Fitting a nanobody to a Methylobacterium DUF6894 protein

How does a binder cover a greasy patch that is studded with acids? Nonpolar side chains benefit from burial, whereas a carboxylate stripped of water needs new polar partners. The DUF6894 domain-containing protein from Methylobacterium poses this problem at a site where a helix, nearby strands and loops mix alanine, leucine and valine with glutamate.

Target sequence: MPQRYYFRLVSAEGSVEDPTGVMAANLSQAQVNALAAIAELRAAGELTERSGSWTLEIRDHQGTLLRCLRLD

Starting nanobody (VHH): EVQLVESGGGLVQPGGSLRLSCAASGFTLSDYYASWVRQAPGKGLEWIGRINYDGSTNYNPSLKSLVTISRDNSKNTLYLQMNSLRAEDTATYYCATTRLDRGRPKILFYWGQGTTVTVSS

The predicted pose of the binder on its target:
Amino acid sequence: MPQRYYFRLVSAEGSVEDPTGVMAANLSQAQVNALAAIAELRAAGELTERSGSWTLEIRDHQGTLLRCLRLD
Amino acid sequence: EVQLVESGGGLVQPGGSLRLSCAASGFTLSDYYASWVRQAPGKGLEWIGRINYDGSTNYNPSLKSLVTISRDNSKNTLYLQMNSLRAEDTATYYCATTRLDRGRPKILFYWGQGTTVTVSS
Repeated sequence: MPQRYYFRLVSAEGSVEDPTGVMAANLSQAQVNALAAIAELRAAGELTERSGSWTLEIRDHQGTLLRCLRLD
Repeated sequence: EVQLVESGGGLVQPGGSLRLSCAASGFTLSDYYASWVRQAPGKGLEWIGRINYDGSTNYNPSLKSLVTISRDNSKNTLYLQMNSLRAEDTATYYCATTRLDRGRPKILFYWGQGTTVTVSS
């Protein structure tokens, strides 16, 4: 069932959020879409802070943490 | 309301060409990195390429000779030109946009619903 997922990218230096969220069919698709966006930003030369220090958090509309991934 | 709507998919014969469109509304497309990705049946996502804010492009090296990405800012529309299509190019094609807003650090990203291309005799 599609629902809205909210993303937060966290490092020692702070966080970057998606305050509007993204509709996705399920959590796995939400994760794939978010990872693709992060990879795009890195490939374009953005998010150039310390690699390996970032964590991706995925939450539902109630703020429940559904997934937490360390990005290297 | 933000929307990305892909169009132009369909059935095409091997060796043919096809141009896909992705119309953006609710935001200015040229303020975002804009990309095409595809997913063949039973496979994961494959990145095709990106157009940057300044209009320069970067492509998946394995597809570079077969595809061209362009953007028409007056129509707020992204395009994917595909040539010499093969059965393995059968997939759902998505446009995706991404922006890092550094002033209030946030990531904004949007995906379309996809348009299906079938390459078959």

All structures and binding outcomes here are computational predictions, scored in silico rather than measured. Numbering is sequential along each chain and follows no antibody scheme. Each round edits the running best, initially the starting design, and is compared with it. Residues belong to the binder unless marked as the target's.

Problem 1. Arg50 in CDR2 forms a salt bridge with target Glu40 and lies against target Ala44, while Leu100 in CDR3 meets target Leu41, Glu46 and Leu47. What do R50V and L100F do together?

Solution. The variant ranks far worse and is dropped. The model cannot place it reliably on the target. A lost salt bridge or crowding by the new ring could be responsible, but the pair does not separate them.

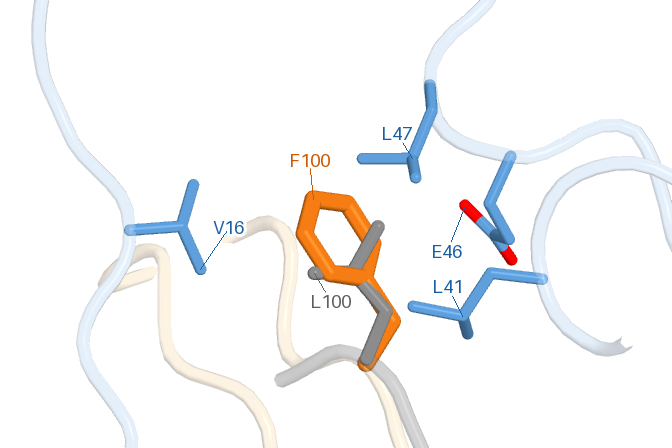
L100F near target Val16, Leu41, Glu46 and Leu47, with the old side chain gray, the new one orange and target residues blue. The close-ups each come from a single predicted structure, whose polar contacts are dashed; the discussion ignores those that don't recur across predictions.

Problem 2. Ile107 in CDR3 rests on target Val16 and Leu41, and its backbone hydrogen-bonds to that of target Glu17. How does I107L fare?

Solution. It ranks about the same, so Ile107 stays. Leucine keeps the backbone bond but gives up both nonpolar contacts, while Leu100 picks up target Val16. That exchange may explain the tie.

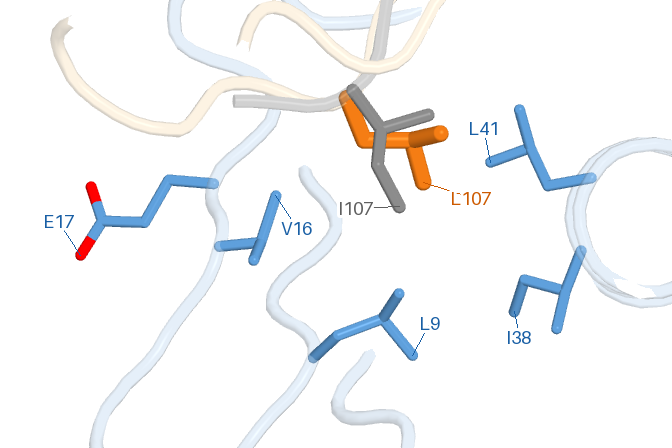
I107L among target Leu9, Val16, Glu17, Ile38 and Leu41.

Problem 3. Pro105 in CDR3 only grazes target Ser15, Val16 and Glu17. What follows from P105R?

Solution. P105R is superior by the score and joins the running best. Arg105 makes a backbone-to-backbone hydrogen bond with target Glu17. Leu100 gains contact with target Val16 and Ile107 with target Glu17, although Arg102 loses its salt bridge to target Glu46. Proline has no amide hydrogen and restricts the chain, so the benefit probably owes more to backbone pairing than to arginine's charge.

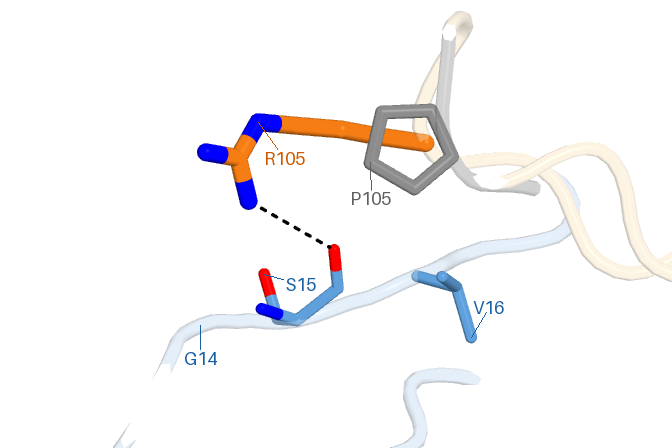
P105R beside target Gly14, Ser15 and Val16.

Problem 4. Phe109 in CDR3 sits among target Phe7, Val22, Asn33, Ala34 and Ala37, where strands meet the helix. Where does F109R rank?

Solution. Far worse, and Phe109 is retained. Arginine hydrogen-bonds to target Asn33, touches target Ala37 and forms a salt bridge with target Glu40, but leaves target Phe7, Val22 and Ala34. Thr98, Leu100 and Ile107 also lose contacts, though Ile107 gains target Leu9. The new polar bonds apparently cannot repay the loss of nonpolar burial.

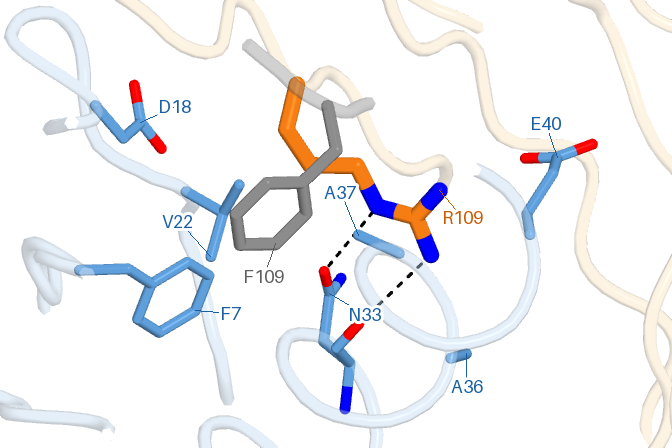
F109R with target Phe7, Val22, Asn33, Ala37 and Glu40.

Problem 5. In CDR3, Arg102 now hydrogen-bonds to the backbone of target Glu46, and Lys106 leans on target Pro19. What is the effect of R102N with K106F?

Solution. The pair is inferior by the score and is set aside. Asn102 hardly reaches target Glu46, while Phe106 contacts target Glu17 and Pro19. Losing the hydrogen bond, or removing positive charges near an acidic surface, may outweigh the ring's added contact. Neither edit is tested alone.

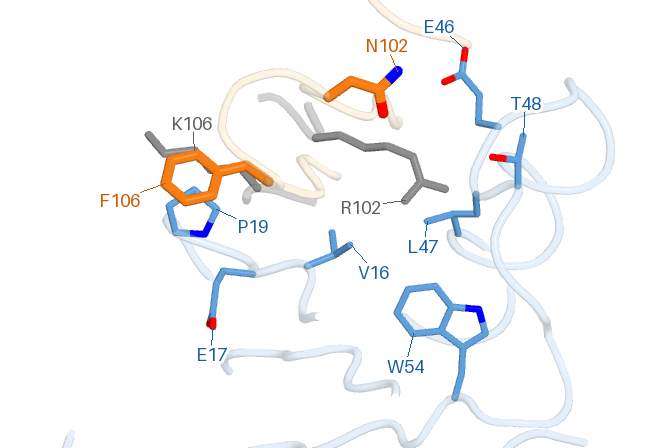
K106F and R102N with target Glu17, Pro19, Glu46 and Leu47.

Problem 6. Thr98 in CDR3 faces Ala37 and Leu41 on the target helix, and Arg105 pairs through its backbone with target Glu17. How do T98E and R105L compare with the running best?

Solution. They rank far worse, yield no trustworthy complex and are discarded. Leucine can still offer a backbone amide, so suspicion falls on Glu98, which would bring an acid to a nonpolar spot near target Glu40. That remains an inference.

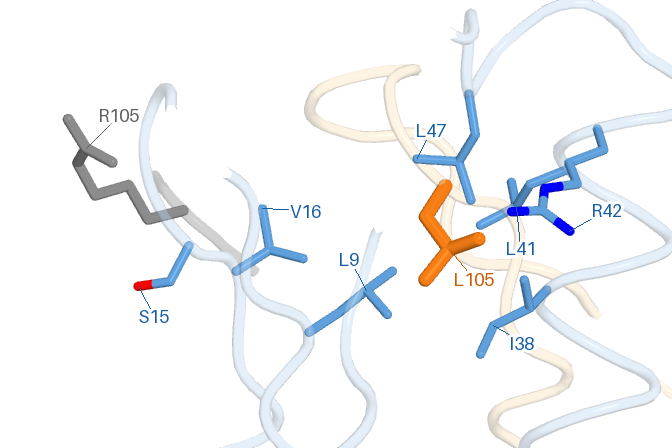
R105L, overlaid on the earlier design's pose, with target Ser15, Val16, Leu41 and Leu47.

Problem 7. Tyr53 in CDR2 makes only glancing contact with target Glu46. What does Y53L do?

Solution. The score is essentially unchanged, and Tyr53 stays. Leu53 has no consistent partner on the target, while Thr98 gains contact with target Glu40. Position 53 seems too peripheral to matter much.

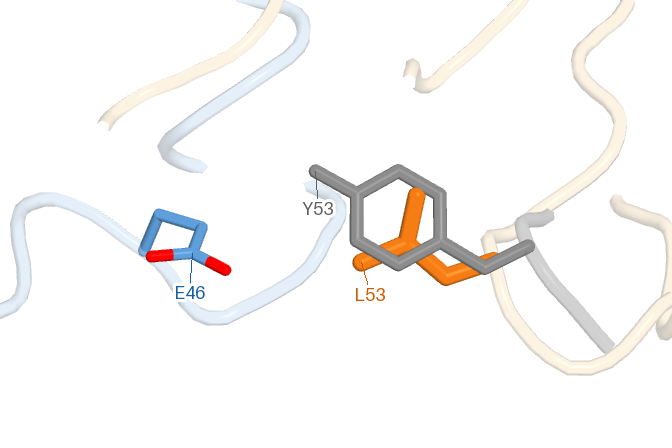
Y53L near target Glu46.

Problem 8. Y53F removes just the hydroxyl from the same tyrosine, which brushes target Glu46. How does it rank?

Solution. It is about level with the running best and is not adopted. Phenylalanine skims target Glu46 as tyrosine does. Together with the leucine result, this suggests that neither hydroxyl nor ring contributes much.

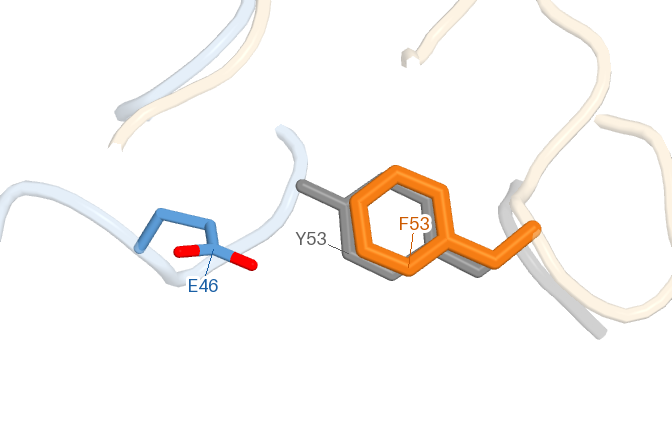
Y53F near target Glu46.

Problem 9. Arg50 pairs with target Glu40 and touches target Ala44, while Thr98 contacts target Ala37 and Leu41. What happens with R50K plus T98E?

Solution. By the score this variant is far inferior, and neither edit is kept. No dependable binding geometry emerges. Glu98 is common to this round and round 6, which strengthens the case against it, but lysine may also fail to match arginine's reach and hydrogen bonding.

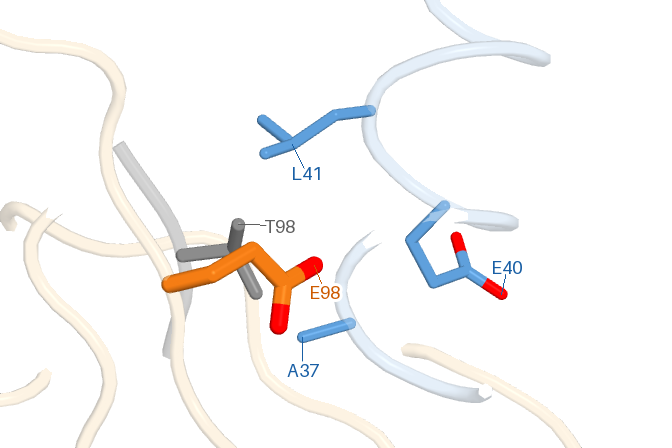
T98E facing target Ala37, Glu40 and Leu41.

Problem 10. T98W alone replaces the threonine lying against target Ala37 and Leu41 with an indole. What is the outcome?

Solution. Tryptophan ranks far worse, leaving the running best intact. The model finds no convincing way to dock the variant. Since this edit adds no charge, the likely cause is too little room against the helix.

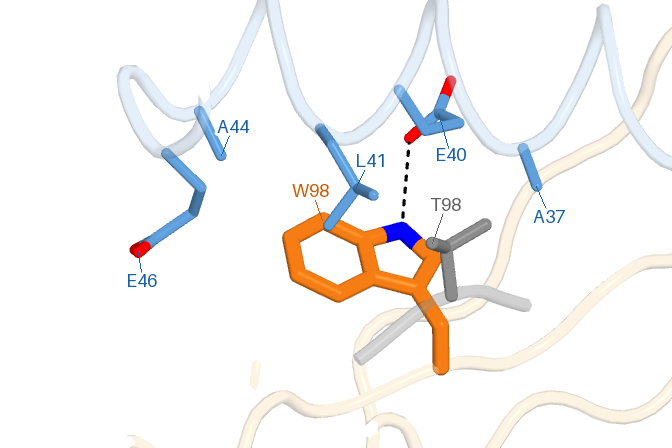
T98W with target Ala37, Glu40, Leu41, Ala44 and Glu46.

Problem 11. Tyr33 in CDR1 covers target Leu41, Ala44 and Glu46 and hydrogen-bonds to the last of these, while Thr98 meets target Ala37 and Leu41. How do Y33K and T98L fare together?

Solution. The combination is far inferior by the score and is dropped, with its placement on the target uncertain. Lysine lacks tyrosine's broad ring, and leucine may be too long for position 98. Either could account for the result.

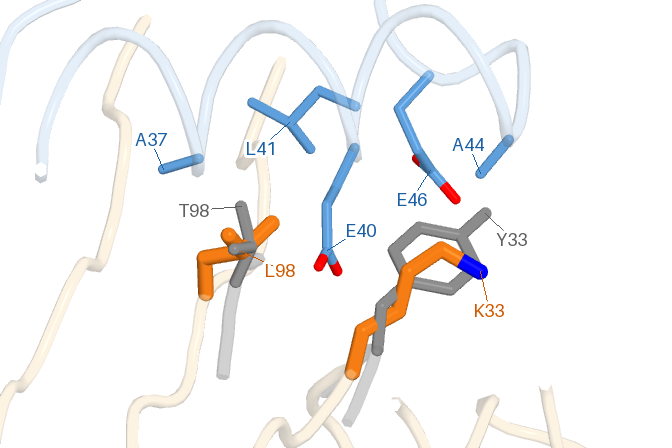
Y33K and T98L with target Ala37, Glu40, Leu41, Ala44 and Glu46.

Problem 12. Y33E changes only that tyrosine, with its contacts to target Leu41, Ala44 and Glu46. Where does it rank?

Solution. It ranks far worse, so Tyr33 remains. There is no reliable complex to inspect, but the single edit shows that this position matters in its own right. Glutamate probably both forfeits the ring's packing and repels target Glu46.

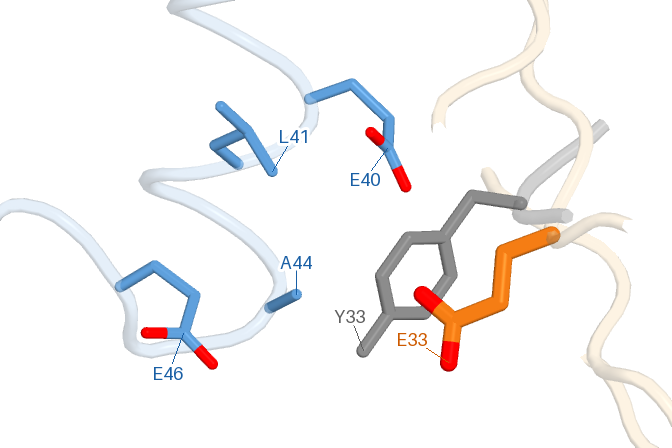
Y33E with target Glu40, Leu41, Ala44 and Glu46.

Problem 13. Phe109 still contacts target Phe7, Val22, Asn33, Ala34 and Ala37. What does F109I do?

Solution. Isoleucine ranks better and is carried forward. It keeps target Phe7, Val22 and Ala37, while Ile107 gains target Asp18 and framework Trp111 hydrogen-bonds to the backbone of target Asn33. A more compact nonpolar side chain may let its neighbours settle closer while still covering the patch.

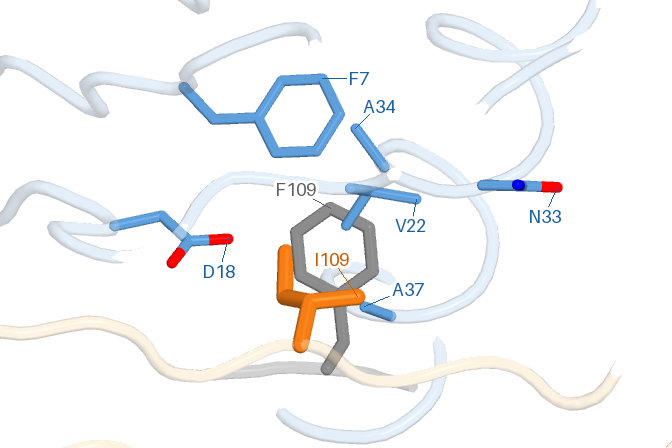
F109I among target Phe7, Asp18, Val22, Asn33, Ala34 and Ala37.

Problem 14. Thr98 touches target Ala37 and Leu41, and Arg105 shares a backbone hydrogen bond with target Glu17. What comes of T98V with R105S?

Solution. The pair is superior by the score, and both edits enter the running best. Val98 contacts target Ala37, Glu40 and Leu41, and Ser105 preserves the backbone bond. Valine has threonine's shape with a methyl in place of the hydroxyl, which plausibly suits a tight, largely nonpolar spot. The gain cannot be assigned to either edit alone.

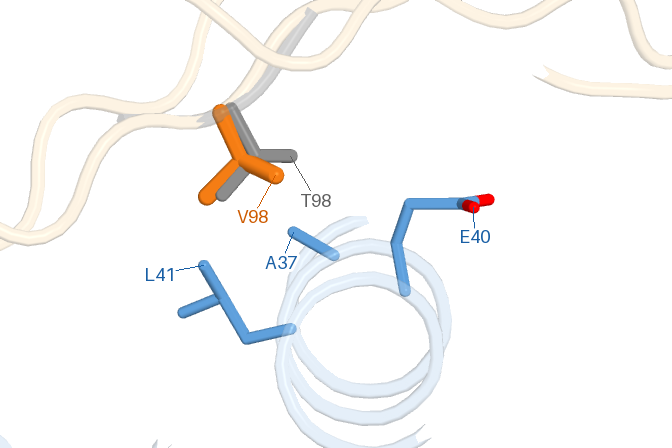
T98V facing target Ala37, Glu40 and Leu41.

Problem 15. In the current running best, Ile109 rests on target Ala37, and its backbone hydrogen-bonds to target Asp18. How does I109M compare?

Solution. Methionine ranks worse, so Ile109 stays. Met109 reaches target Phe7, Val22, Ala34 and Ala37, but the bond to target Asp18 disappears and Tyr110 loses contact with target Thr20. Like phenylalanine, the longer side chain may touch more of the patch at its neighbours' expense.

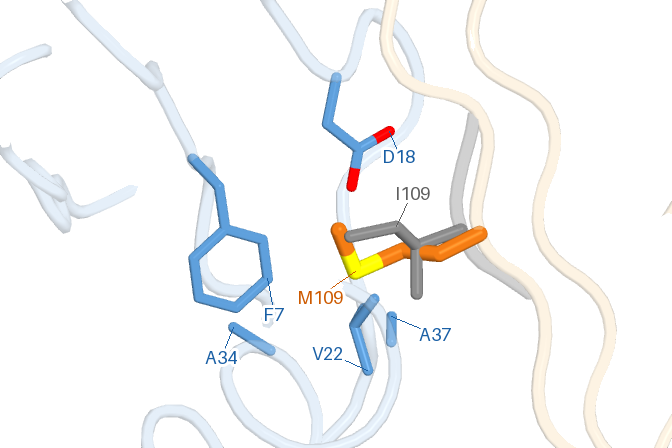
I109M among target Phe7, Asp18, Val22, Ala34 and Ala37.

Problem 16. Ile107 now contacts target Val16, Glu17, Asp18 and Leu41 and keeps its backbone bond to target Glu17. Its CDR3 neighbour Leu108 lies on target Pro19. What do I107Y and L108N do?

Solution. They prove far inferior by the score, and neither is kept. The model settles on no credible arrangement. Tyrosine may be too bulky between the target's strand and helix, or asparagine may be a poor partner for the proline ring; the two effects are not separated.

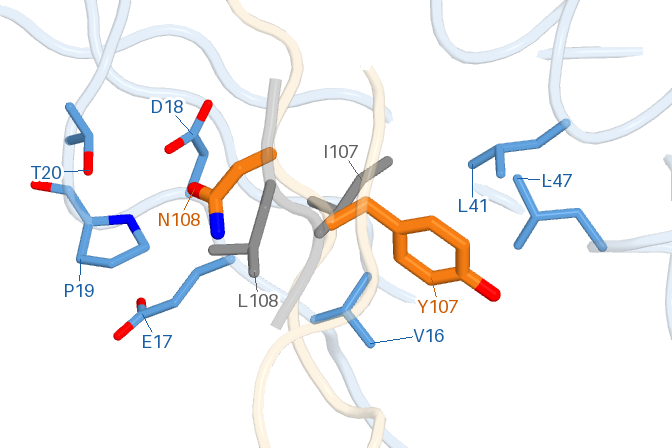
I107Y and L108N, overlaid on the earlier design's pose, with target Val16, Glu17, Asp18, Pro19 and Leu41.

The best design overall comes from round 14. It differs from the start by T98V, P105S and F109I, ranks far better, and has a confidently predicted interface.

Its sequence: EVQLVESGGGLVQPGGSLRLSCAASGFTLSDYYASWVRQAPGKGLEWIGRINYDGSTNYNPSLKSLVTISRDNSKNTLYLQMNSLRAEDTATYYCATVRLDRGRSKILIYWGQGTTVTVSS

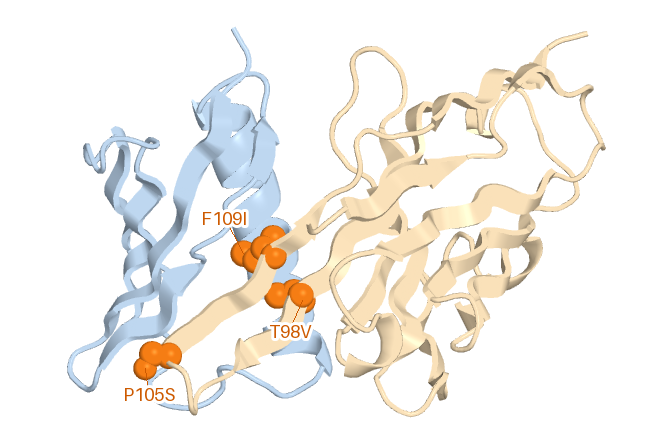
The whole final complex, with the target pale blue, the binder pale orange and side chains that differ from the start as orange spheres.

Along the target helix, the predictions favor close nonpolar packing with polar partners for the acids. Tyr33 covers target Leu41 and Ala44 while bonding to target Glu46. Ser35, Trp47 and Arg50 supply hydrogen bonds and a salt bridge to target Glu40, though none is edited alone. A small, branched residue such as valine suits position 98, and framework Leu45 and Trp111 cover the helix around target Val32, Asn33 and Ala36.

In the rest of CDR3, they favor backbone pairing with target Glu17 from positions 105 and 107, and compact isoleucine over phenylalanine or methionine at 109. The best design also holds aliphatic side chains at 100, 107 and 108, with Arg102 forming a salt bridge to target Glu49. Position 53 tolerates both replacements tried.

The predictions argue against proline at 105, tryptophan at 98, glutamate at 33 and arginine at 109. Paired edits add less certain warnings against an acid or leucine at 98, replacing Arg50, removing the positive charges at 102 and 106, and combining an aromatic ring at 107 with a polar residue at 108.